The target is phosphoribosyl-AMP cyclohydrolase, an enzyme of histidine biosynthesis. The site spans its N-terminal segment, a helix and a nearby strand.

Target sequence: MDTATETPVAFQLKYDAAGLIPAICQDNATGDILMLGYMNSEAFARTLDSGTVWFFSRSRQELWNKGSTSGNYLYVVELVADCDRDALLVKVNPAGPTCHKGVRSCFHNPLHR

Starting antibody Fv: VH: QVQLVQSGAEVKKPGSSVKVSCKASGGTLNVGAVSWVRQAPGQGLEWMGWIIPMADKTNYAQKFQGRVIITADESSNTAYMELNSLKSEDTAVYYCAKSRLLYDVITELLGPSRMDIWGQGTMVTVSS VL: DIVLTQTPLSLPVSLGDQASISCRSSQSLLFSDGTNLLHWYLQKPGQSPKLLIYKASNRYSGVPDRFSGSGSGTDFTLKISRVEAEDLGVYFCSQTTLTNPITFGAGTKLELK

All structures here are computed rather than measured, and the effect of each substitution is likewise inferred from a predicted interface. HC and LC mark the antibody's heavy and light chains, each numbered sequentially; residues without a chain label belong to the target.

The first mutant, HC L101H + E108I, is predicted to bind far more weakly than the starting design. Both positions lie in CDR-H3, where HC Leu101 rests against Leu48 and HC Glu108 grazes Val9. Polar histidine may suit that leucine poorly, but the mutant has no reliable modelled pose, and neither substitution is isolated.

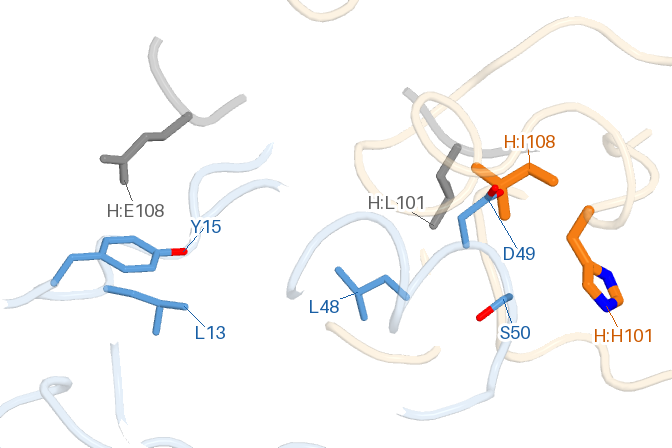
HC L101H + E108I overlaid on the earlier pose near Leu48 and Asp49, with old side chains gray, new ones orange and target residues blue. Dashes in these pictures mark polar contacts in a single prediction; some don't hold up in repeat predictions, and the text doesn't count them.

With HC T58V + Y103W, predicted affinity is essentially unchanged, so the starting design remains the running best. The pose shifts, but tryptophan meets Ala45 as tyrosine does. In CDR-H2, valine merely brushes Glu6 and Pro8, where threonine has no lasting contact.

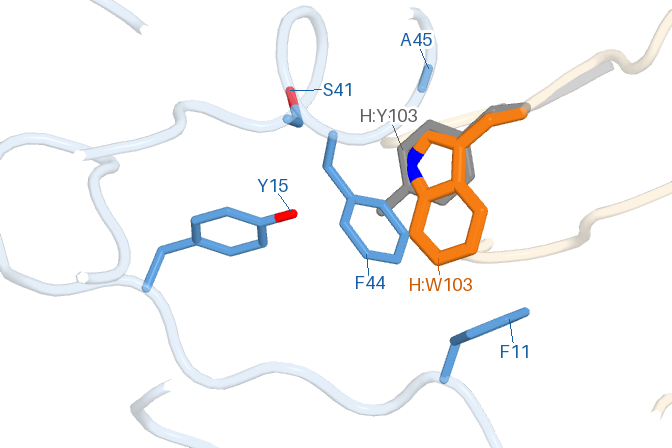
HC Y103W beside Phe11, Phe44 and Ala45.

HC R100V + L110N is strongly disfavored by the calculation. In the running best, these CDR-H3 residues lie against Asp49 and Phe11, respectively. The mutant cannot be placed reliably; removing a positive charge beside aspartate or putting an amide beside an aromatic ring could each be costly.

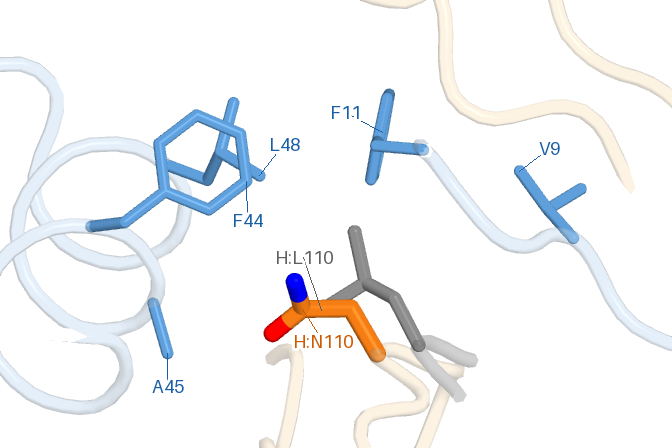
HC L110N overlaid on the earlier pose near Val9, Phe11 and Leu48.

HC R100N + E108G is predicted to bind far more tightly and becomes the running best. In a shifted pose, HC Asn100 keeps arginine's contact with Asp49 and adds a hydrogen bond to its backbone. HC Gly108 trades a glancing contact with Val9 for a main-chain hydrogen bond with Phe11. HC Leu101 and HC Tyr103 also gain bonds to the backbones of Leu48 and Phe11, respectively. The loop appears better seated, although the credit belongs to the pair.

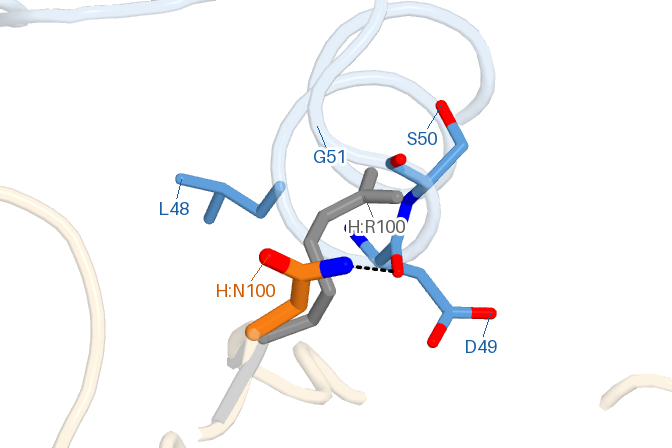
HC R100N near Leu48, Asp49 and Ser50, with the old binder overlaid on the new pose.

HC M54F, in CDR-H2, leaves predicted affinity about level and is not kept. Phenylalanine retains methionine's contact with Phe11 and adds Ala10, but the pose moves and packing elsewhere on Val9, Leu48 and Leu79 is lost. The gains and losses may cancel.

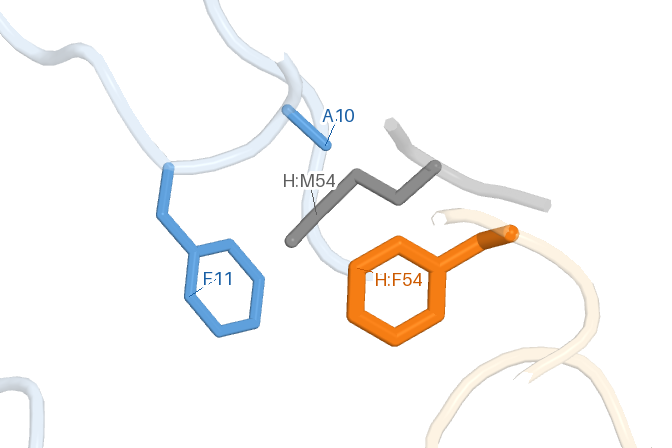
HC M54F beside Ala10 and Phe11.

For HC L102M + Y103L, the calculation shows no clear preference, and the running best stands. Either residue at HC position 102 only skims Asp49. HC Tyr103 bonds to the Phe11 backbone and nestles among Phe11, Phe44 and Ala45, whereas leucine loses the bond and meets Phe44 and Leu48. Its hydrophobic packing, with new contacts to Thr3 in the shifted pose, may compensate.

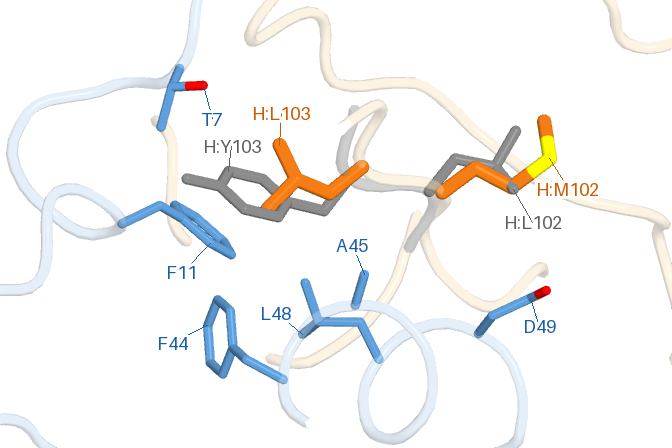
HC L102M + Y103L with Phe11, Phe44, Leu48 and Asp49.

With HC L110F + LC K55D, predicted affinity decreases sharply. Phenylalanine preserves leucine's contacts with Val9 and Phe11 and adds Ala10 as the pose shifts. In CDR-L2, however, LC Lys55 forms a salt bridge with Asp49, and aspartate finds no steady partner. Charge reversal is a plausible cause, though the larger ring may contribute.

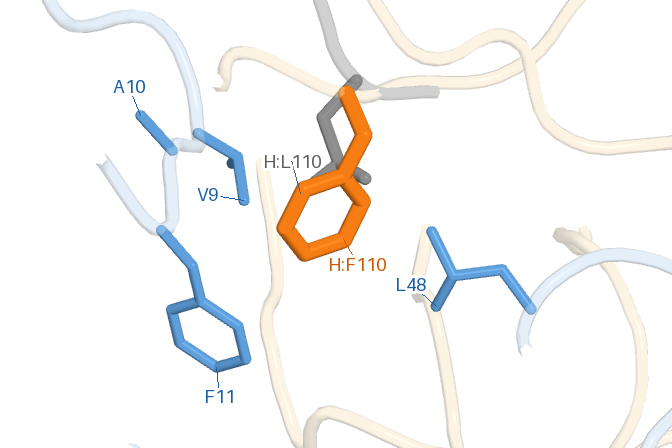
HC L110F among Val9, Ala10 and Phe11.

HC L102M + R114G is predicted to bind much more weakly. No dependable pose emerges. In the running best, HC Arg114 of CDR-H3 holds Asp49 through both a salt bridge and a hydrogen bond to its backbone. Since HC L102M is tolerated in an earlier pairing, losing this arginine is the likelier cause.

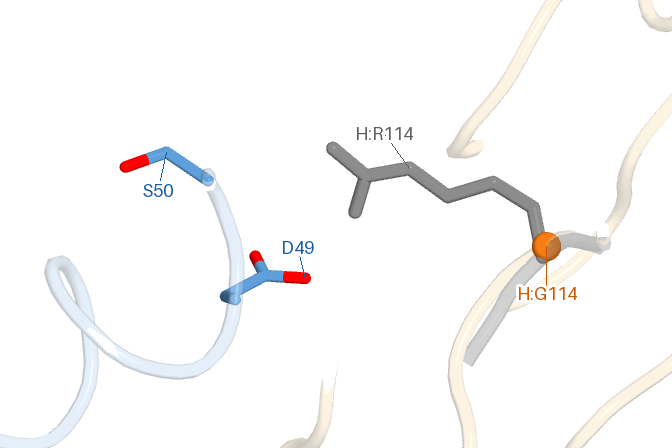
HC R114G overlaid on the earlier pose beside Asp49 and Ser50.

For HC L101A + Y103L, predicted affinity is far lower. The mutant's placement is uncertain, but the original HC Leu101 leans on Leu48 and makes main-chain bonds with Leu48 and Asp49. The earlier tolerance of HC Y103L points toward alanine, which offers little packing surface, or toward the combined trimming of two hydrophobic side chains.

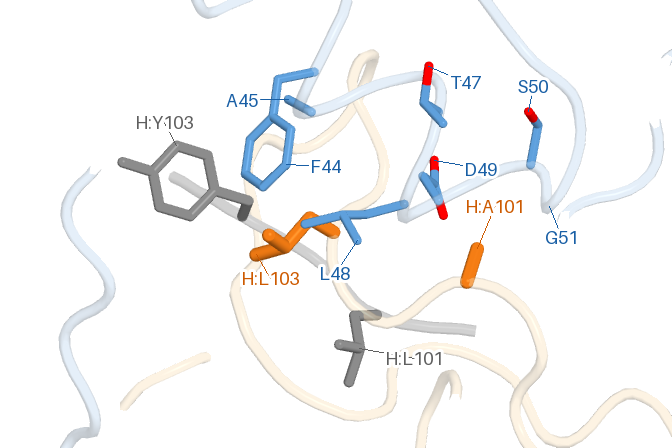
HC L101A + Y103L overlaid on the earlier pose near Phe44, Ala45 and Leu48.

HC K57A + G108E is favored by the calculation and is carried forward. In CDR-H2, alanine maintains lysine's contact with Val9. The restored HC Glu108 keeps the main-chain bond with Phe11, while its side chain lies against Gln12 and hydrogen-bonds to it, which may explain the gain. Glycine is thus unnecessary for the Phe11 bond, suggesting that HC R100N matters more in the earlier pair.

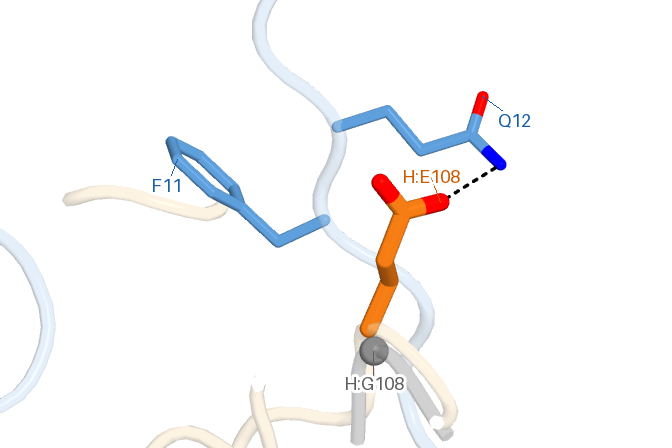
HC G108E beside Phe11 and Gln12.

HC E108L + L110F greatly decreases predicted affinity. HC Leu108 loses glutamate's bonds to Phe11 and Gln12 and scarcely reaches Ser41. HC Phe110 still meets Phe11 and extends to Phe44 and Leu48, but gives up the main-chain bond with Val9. Added hydrophobic contact apparently cannot replace these hydrogen bonds.

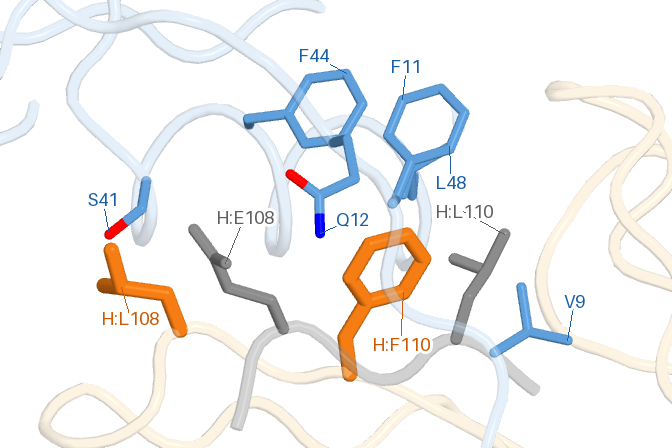
HC E108L + L110F with Val9, Phe11, Gln12 and Phe44.

HC A57L is predicted to bind far more weakly. Leucine touches Val9 just as alanine does, but the antibody shifts and CDR-H1 loses its hold on Val77. Size alone is a poor explanation, because the longer lysine is accommodated here; leucine's branched shape may fit less well.

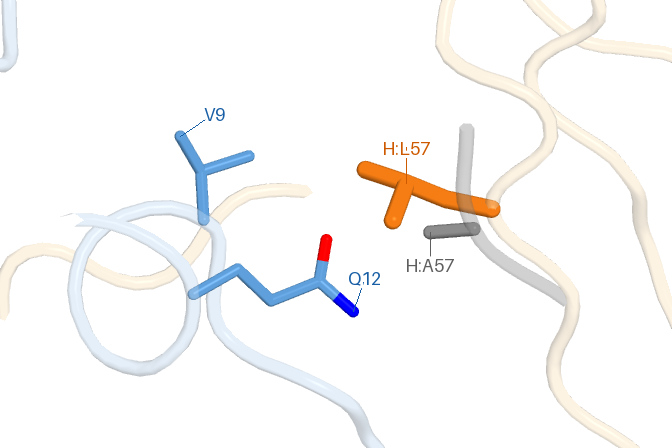
HC A57L near Val9 and Gln12, with the old binder overlaid on the new pose.

With LC N100P, predicted affinity increases, giving a new running best. This CDR-L3 asparagine has no persistent target contact, whereas proline lies along Glu6, Thr7 and Pro8. Its ring probably supplies a compact packing surface and may also stiffen the loop.

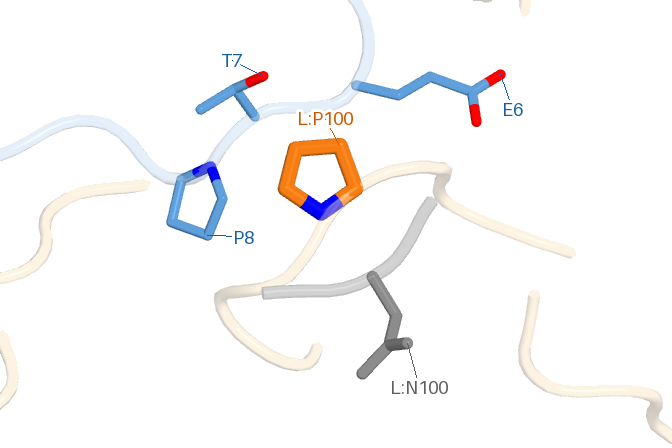
LC N100P beside Glu6, Thr7 and Pro8.

HC A57L + S113G is heavily disfavored by the calculation. At HC position 57, faint contacts with Asp2 and Val9 become faint contacts with Val9 and Phe11, while glycine in CDR-H3 loses serine's slight touch on Asp49. These local changes explain little, but the pose shifts and Val77 contacts vanish, as with HC A57L alone.

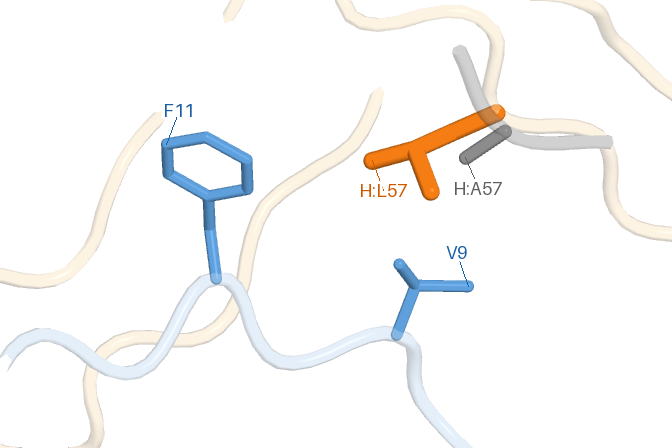
HC A57L near Val9 and Phe11, with the old binder overlaid on the new pose.

The best design overall carries HC K57A + HC R100N + LC N100P, and its predicted affinity is far higher than that of the starting design.

Final sequence: VH: QVQLVQSGAEVKKPGSSVKVSCKASGGTLNVGAVSWVRQAPGQGLEWMGWIIPMADATNYAQKFQGRVIITADESSNTAYMELNSLKSEDTAVYYCAKSNLLYDVITELLGPSRMDIWGQGTMVTVSS VL: DIVLTQTPLSLPVSLGDQASISCRSSQSLLFSDGTNLLHWYLQKPGQSPKLLIYKASNRYSGVPDRFSGSGSGTDFTLKISRVEAEDLGVYFCSQTTLTPPITFGAGTKLELK

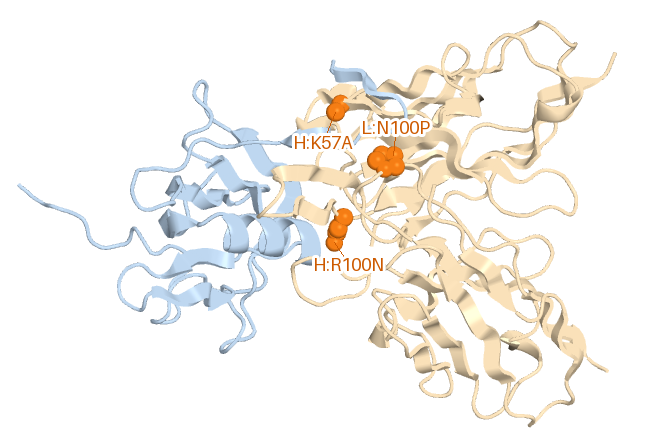
The final complex, with the target pale blue, the binder pale orange and side chains that differ from the start as orange spheres.

The predictions favor a binder whose CDR-H3 bridges the target's N-terminal segment and helix. Around Asp49, they favor asparagine at HC position 100 and positive charges from HC Arg114 and LC Lys55. The patch formed by Phe11, Phe44 and Leu48 suits leucines at HC positions 101 and 110, while HC position 103 accepts tyrosine, tryptophan or leucine in some pairings. HC Glu108 supplies hydrogen bonds to Phe11 and Gln12. Nearer the target's N-terminus, CDR-H2 and the adjoining framework make main-chain bonds, small HC Ala57 fits, and LC Pro100 adds packing.

The clearest substitution to avoid is leucine at HC position 57. On the less certain evidence of paired substitutions, the predictions also disfavor removing either positive charge that pairs with Asp49, placing histidine or alanine at HC position 101, and placing asparagine or phenylalanine at HC position 110.